Side-chain substitutions in a nanobody against a gene expression modulator

The target is a gene expression modulator from Enterobacteriaceae.

Target sequence: MNKMDLVRQLRKIKSADNLDKVAEHMEMKLSGDDRFILREAADHRRAEIAMNRFFDRVPKEAWKYVR

Starting nanobody: DVQLVESGGGLVQPGGSLRLSCVASGFTLSKYTVGWVRQAPGKGLEWVSDITSDGTKFYADSVKGRFAISRDNAKNTLYLQMNRLKPEDTAVYYCARHSPLSRIRGIDPESIAGQGTQVTVSS

Predicted complex (target, then binder):
């Protein structure tokens, strides 16, 4: 499982609330390393939603606006 | 098998320093957000510091300016340099594999895989 492939899949989700629901559902189906990769990807996508732009690498400043 | 092994704790006087180490095996540290949590006697888990897969570092307000997180990717090892230690820093310290938002969303106890290392700051 690759973080950026997951981020790209999650880009179809436009709101943080929907992202939280989808990510929570996906985490229930995953175990081990894949759960942690999903968490990493979901938080990357939350930062993109908060800043209304795509990132290859989330800048430190963007993390200030993620809830 | 995934393992996290903490070391470097001990007894130190207030104002002293310690460097904690966490050797990871079974996964590559740099692909994940990893960090430190602590548990003081009779208390719950407290988030201390994270370093994200992208290299961004975060610190709890209570340790900012005194603690420094780092990692050595070649050794698959996470570090916590603790300076100007206070009695309030007394705790068992665990390394953990988190998410980038663990500082906000809280610590999942399943993120802790090791037995921890005891840090005692006392006169």
């Amino acid at each position: 499982m690759n973080k950026m492939d997951l981020v790209r899949q999650l880009r179809k989700i436009k709101s943080a609330d929907n992202l939280d629901k989808v990510a929570e559902h996906m985490e229930m189906k995953l175990s081990g390393d894949d759960r942690f990769i999903l968490r990493e990807a979901a938080d990357h996508r939350r930062a993109e939603i908060a800043m209304n732009r795509f990132f290859d690498r989330v800048p430190k400043e963007a993390w200030k606006y993620v809830r | 098998d995934v393992q996290l092994v903490e070391s470097g704790g001990g007894l130190v006087q207030p104002g002293g320093s310690l460097r904690l180490s966490c050797v990871a095996s079974g996964f590559t540290l740099s692909k994940y957000t990893v960090g430190w949590v602590r548990q003081a006697p009779g208390k719950g888990l407290e988030w201390v510091s994270d370093i994200t897969s992208d290299g961004t570092k975060f610190y709890a307000d209570s340790v900012k300016g005194r603690f420094a997180i780092s990692r050595d990717n070649a050794k698959n090892t996470l570090y916590l340099q603790m300076n100007r230690l206070k009695p309030e820093d007394t705790a068992v310290y665990y390394c953990a594999r988190h998410s980038p938002l663990s500082r906000i969303r809280g610590i999942d106890p399943e993120s802790i895989a090791g037995q921890g290392t005891q840090v005692t700051v006392s006169s």

Nothing here is measured in a lab: every structure and every effect on binding is a model's prediction.

The starting nanobody is the initial reference, and the first mutant carries R103L (residues are numbered sequentially along each chain). Binder R103 hydrogen-bonds to the backbone of target W63. Predicted binding is greatly reduced. The model cannot place the mutant with confidence, so its contacts are unknown, but a leucine side chain has no donor for that bond, which may explain the loss.

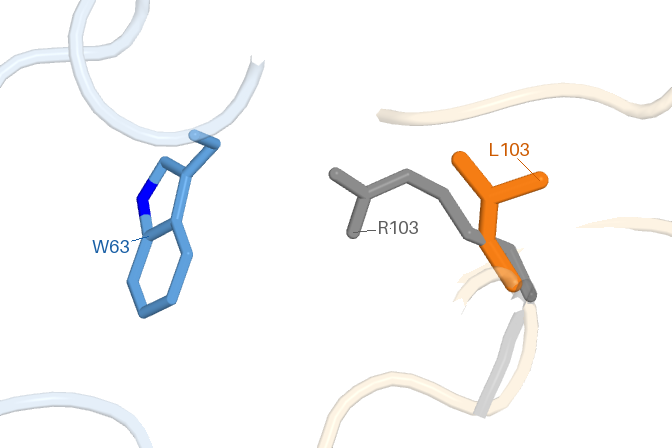
R103L overlaid on the reference pose, with the old side chain gray, the new one orange and target W63 blue. Only one of the repeated predictions is pictured each time, with dashes for its possible hydrogen bonds; the discussion ignores those that don't recur across predictions.

D54L replaces a binder aspartate that forms a salt bridge with target K3, lies against target R57 and shares a backbone hydrogen bond with it. By the model, this mutant is far less likely to bind. No reliable pose emerges. A site flanked by two basic residues probably suits a negative charge better than a hydrocarbon.

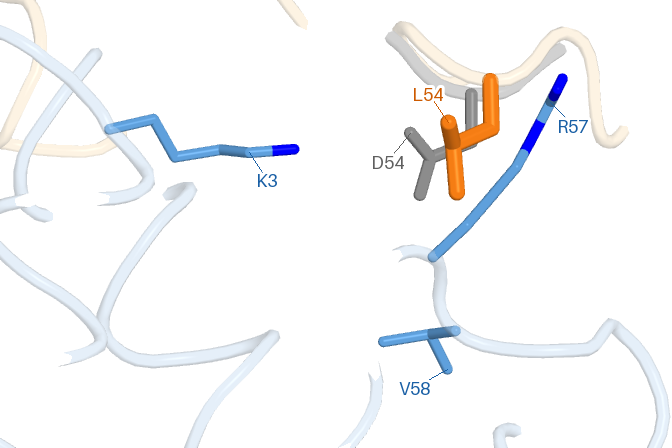
D54L overlaid on the reference pose, with target K3, R57 and V58.

F58Y adds a hydroxyl to the binder ring that rests on target W63. Predicted binding is sharply reduced, and the placement of the nanobody becomes uncertain. The hydroxyl may lack room or a hydrogen-bond partner, although there are no contacts to confirm this.

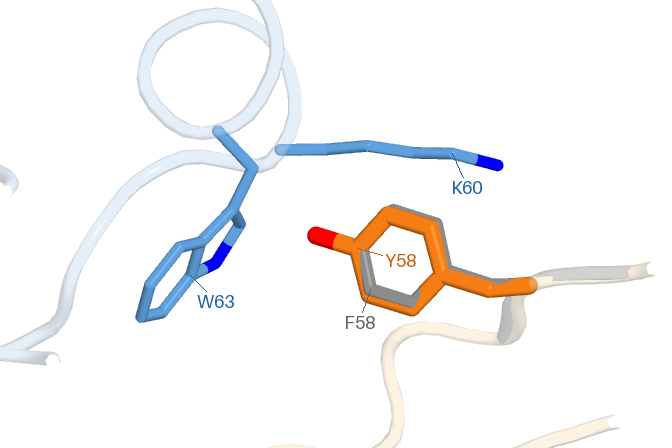
F58Y overlaid on the reference pose, with target K60 and W63.

Binder R105 forms a salt bridge with target D20 and lies against target R46, despite their like charges. The substitution R105Y makes the nanobody much less likely to bind, by the model, and yields no dependable pose. Losing a flexible, charged hydrogen-bond donor apparently outweighs any relief from repulsion.

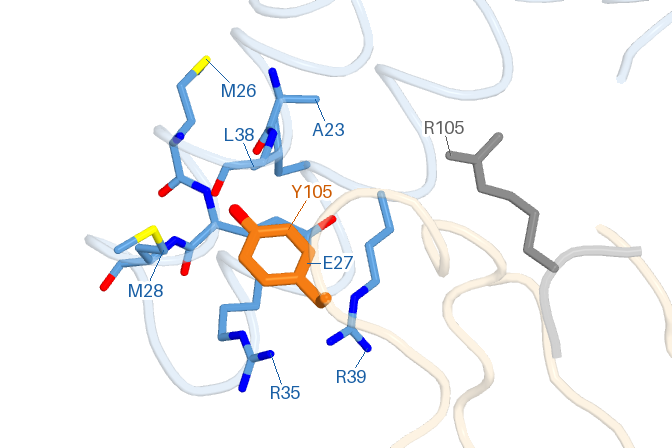
R105Y overlaid on the reference pose, with target residues including A23, E27, R35 and R39.

T33H changes a binder threonine that hydrogen-bonds to target E40 through both backbone and side chain. The result is a large reduction in predicted binding. The model settles on no convincing complex, perhaps because the bulkier ring cannot reproduce the close geometry of the threonine hydroxyl.

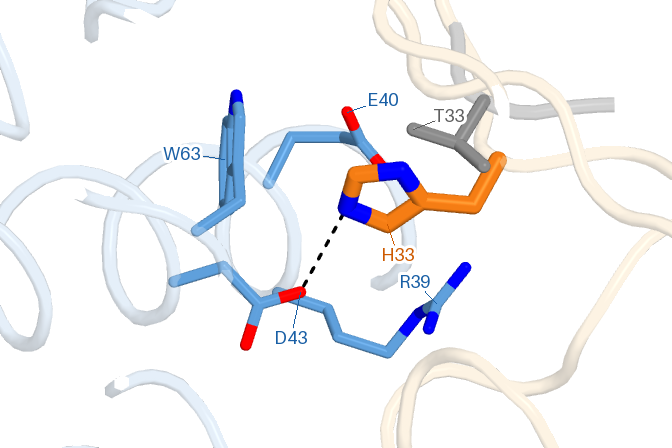
T33H with target R39, E40, D43 and W63.

R103S puts a small polar residue in place of the arginine that bonds to the backbone of target W63. Predicted binding is reduced, though less severely than with leucine. The pose is again uncertain. Serine can donate a hydrogen bond but is probably too short, so both polarity and reach seem to matter.

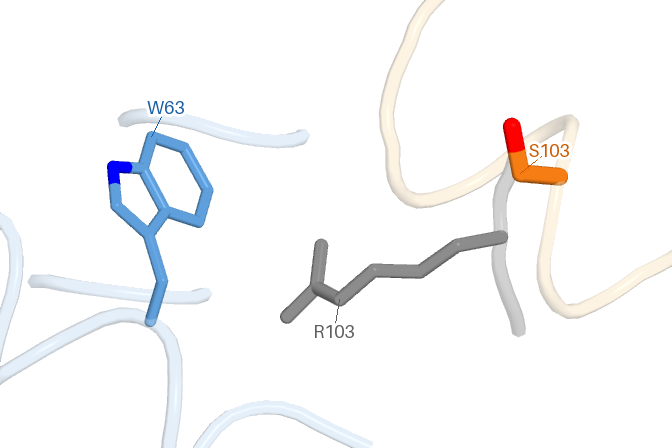
R103S overlaid on the reference pose, with target W63.

Binder S111 only grazes target F36, and S111R gives it a long, charged side chain. The model rates this mutant far less likely to bind and offers no trustworthy pose. Arginine may crowd the edge of the interface or be repelled by nearby target R39.

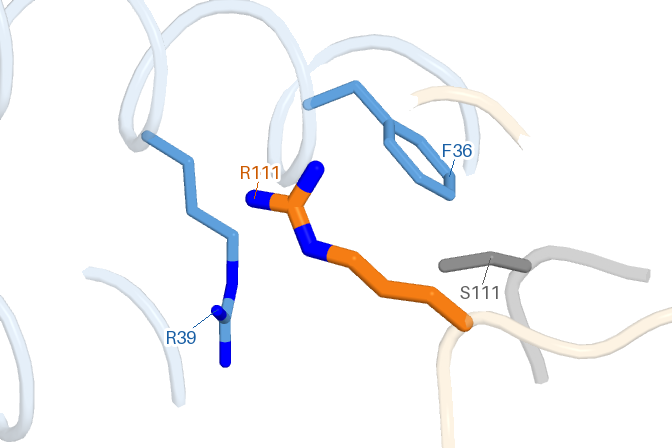
S111R with target F36 and R39.

G106P alters a glycine in the nanobody's long third binding loop that has no lasting contact with the target. Predicted binding is reduced, and the complex is poorly defined. Contacts do not explain this, but proline restricts the backbone and could disturb the shape of the loop.

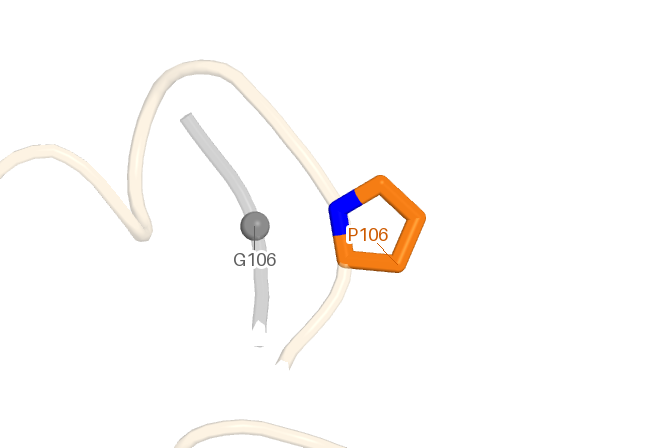
G106P overlaid on the reference pose, with no target residue close enough to draw.

S53T adds a methyl group to a binder serine that just brushes target K3 and E40. By the model, binding becomes much less likely. There is no firm pose, and such faint contacts explain little. A branched side chain might disturb the neighbouring interactions of binder T33 and D54.

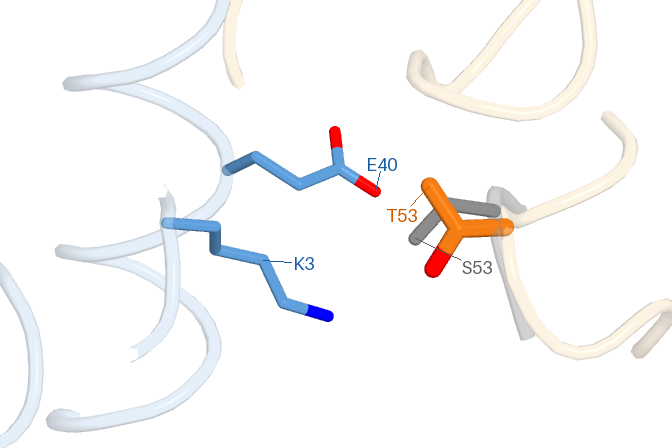
S53T overlaid on the reference pose, with target K3 and E40.

Y32F, also made on the starting nanobody, removes the hydroxyl from a ring that sits against target F36 and I37. Predicted binding is improved, and this mutant becomes the reference. F32 lies against target D33 and F36. Elsewhere, binder D54 gains a salt bridge with target R57, and binder I104 meets target R67. A plain phenyl ring plausibly suits this largely nonpolar patch of helix better than a ring with a polar tip.

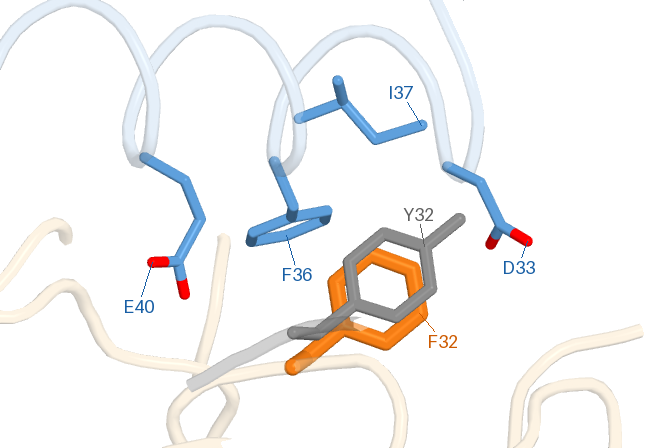
Y32F with target D33, F36, I37 and E40.

With Y32F in place, T56D replaces a binder threonine that leans on target K60. Predicted binding is greatly improved, making Y32F/T56D the reference. D56 keeps the K60 contact and adds a salt bridge with target R57. Binder K57 gains a backbone hydrogen bond to target K60, binder F58 also reaches that lysine, and binder F32 touches target I37. Binder D108 and E110 lose their salt bridges with target R35. The likely explanation is that an acid between two basic target residues secures this side of the interface well enough to outweigh those losses.

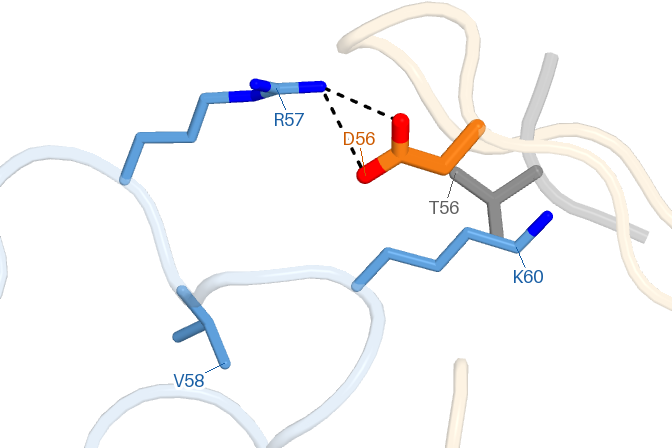
T56D with target R57, V58 and K60.

F32V shrinks the binder residue that now covers target D33, F36 and I37. The mutant is less likely to bind than the reference, by the model, so F32 stays. V32 retains F36 and I37 but no longer reaches D33. Binder S53 gains hydrogen bonds to target E40, while the salt bridge of binder D54 moves from target R57 to K3. Hydrophobicity alone seems insufficient here, and the breadth of the ring probably counts too.

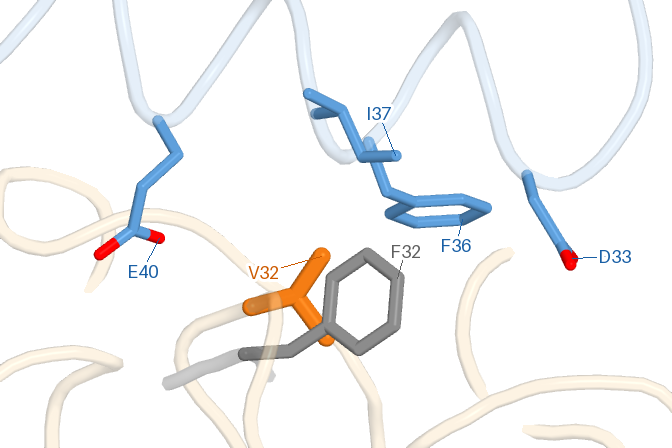
F32V with target D33, F36, I37 and E40.

Binder L101 nestles among target D43, R46, W63 and V66 and makes a backbone hydrogen bond to D43. With L101F, predicted binding is strongly reduced. F101 keeps the hydrogen bond, but its side chain rests only on R46. Binder I104 picks up target V66, and binder E110 regains its salt bridge with target R35. The rigid ring probably cannot settle into the space that leucine fills.

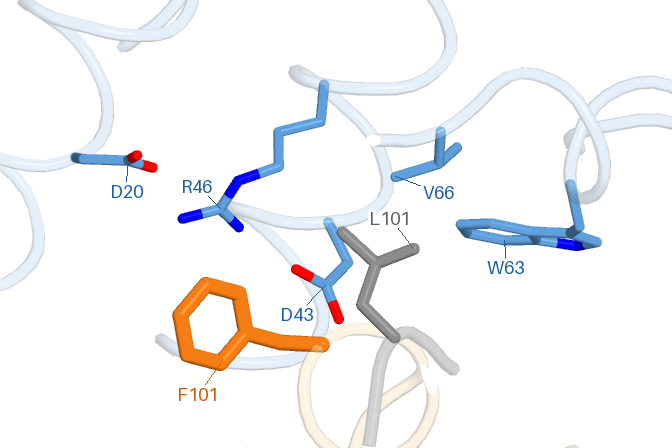
L101F with target D20, D43, R46, W63 and V66.

R105L removes an arginine that, in the present reference, lies against target R46 and hydrogen-bonds to the backbone of target R67. The model finds this mutant far less likely to bind. L105 makes no stable contact, and the nanobody shifts. Binder K57 loses its bond to target K60, and binder S99 loses both its contact with target R39 and its bond to target D43. As with tyrosine, removing the like charge brings no net benefit, which suggests that the long polar reach of arginine helps position the loop.

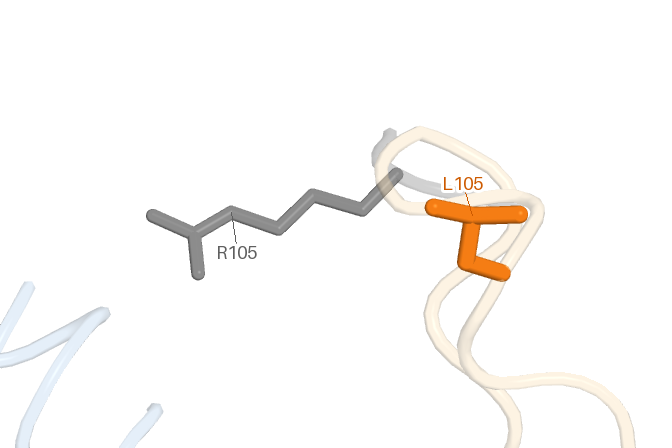
R105L with the reference overlaid on the new pose and no target residue close enough to draw.

L101Y puts tyrosine in place of the leucine held among target D43, R46, W63 and V66. Predicted binding is reduced by a wide margin. Y101 touches target D43, W63, V66 and R67, but loses R46 and the backbone bond to D43. Binder S99 parts from target R39, while binder E110 pairs with target R35. Each aromatic residue gives up part of what leucine does, so shape appears to matter more than size.

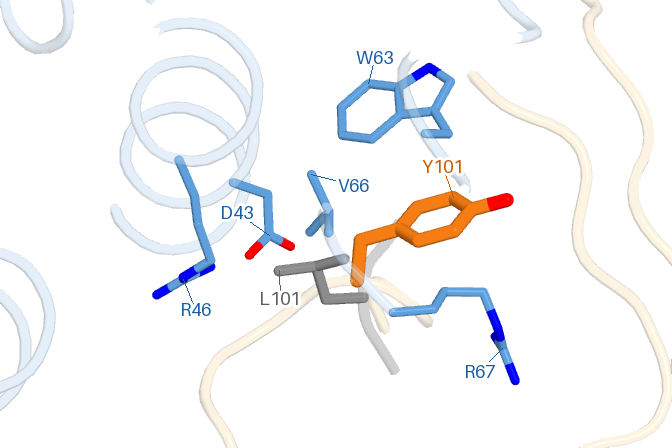
L101Y with target D43, R46, W63, V66 and R67.

R105W exchanges the arginine beside target R46 and R67 for a large aromatic residue. Binding is much less likely, by the model. W105 lies on target A23, R39 and A42 in a shifted pose, where binder W47 meets target R67 and binder E110 meets target F36. Binder L101 loses its bond and packing with target D43, and binder K57 loses its bond to target K60. Tryptophan seems to find a different patch at the expense of central contacts.

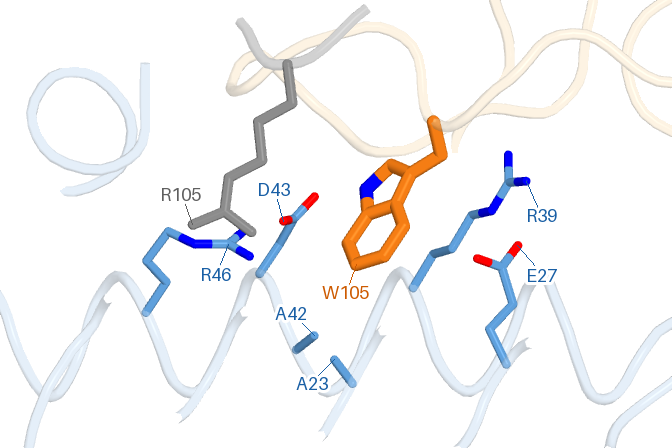
R105W with the reference overlaid on the new pose, near target residues including A23, R39, A42 and R46.

The best design of the series is Y32F/T56D. Its predicted binding is greatly improved over the start, and the model has moderate confidence in its interface.

Final nanobody: DVQLVESGGGLVQPGGSLRLSCVASGFTLSKFTVGWVRQAPGKGLEWVSDITSDGDKFYADSVKGRFAISRDNAKNTLYLQMNRLKPEDTAVYYCARHSPLSRIRGIDPESIAGQGTQVTVSS

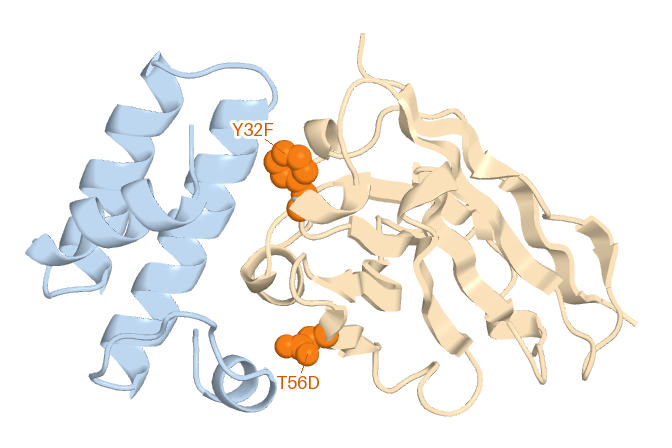
The final complex, with the target pale blue, the binder pale orange and the Y32F/T56D side chains as orange spheres.

For this target, the predictions favor acidic side chains at binder positions 54 and 56, facing the basic patch around target R57 and K60. They favor phenylalanine over tyrosine at binder position 32, against target F36 and I37, and at position 58, against target W63. In the centre they favor binder T33 for hydrogen bonding to target E40, and binder L101 for its fit among target D43, R46, W63 and V66. Binder R97, S99, P100 and D108 complete the modelled interface along the target helix from D33 to D43, though no substitution tests them.

Arginine is preferred to every replacement tried at binder positions 103 and 105, even with target R46 beside the latter. The predictions argue against aromatic rings at binder positions 101 and 105, valine at 32, proline at 106, and the bulkier residues tried at 33, 53 and 111. Overall, they reward matching the target's local charge and polarity while preserving the central hydrogen bonds and close fit.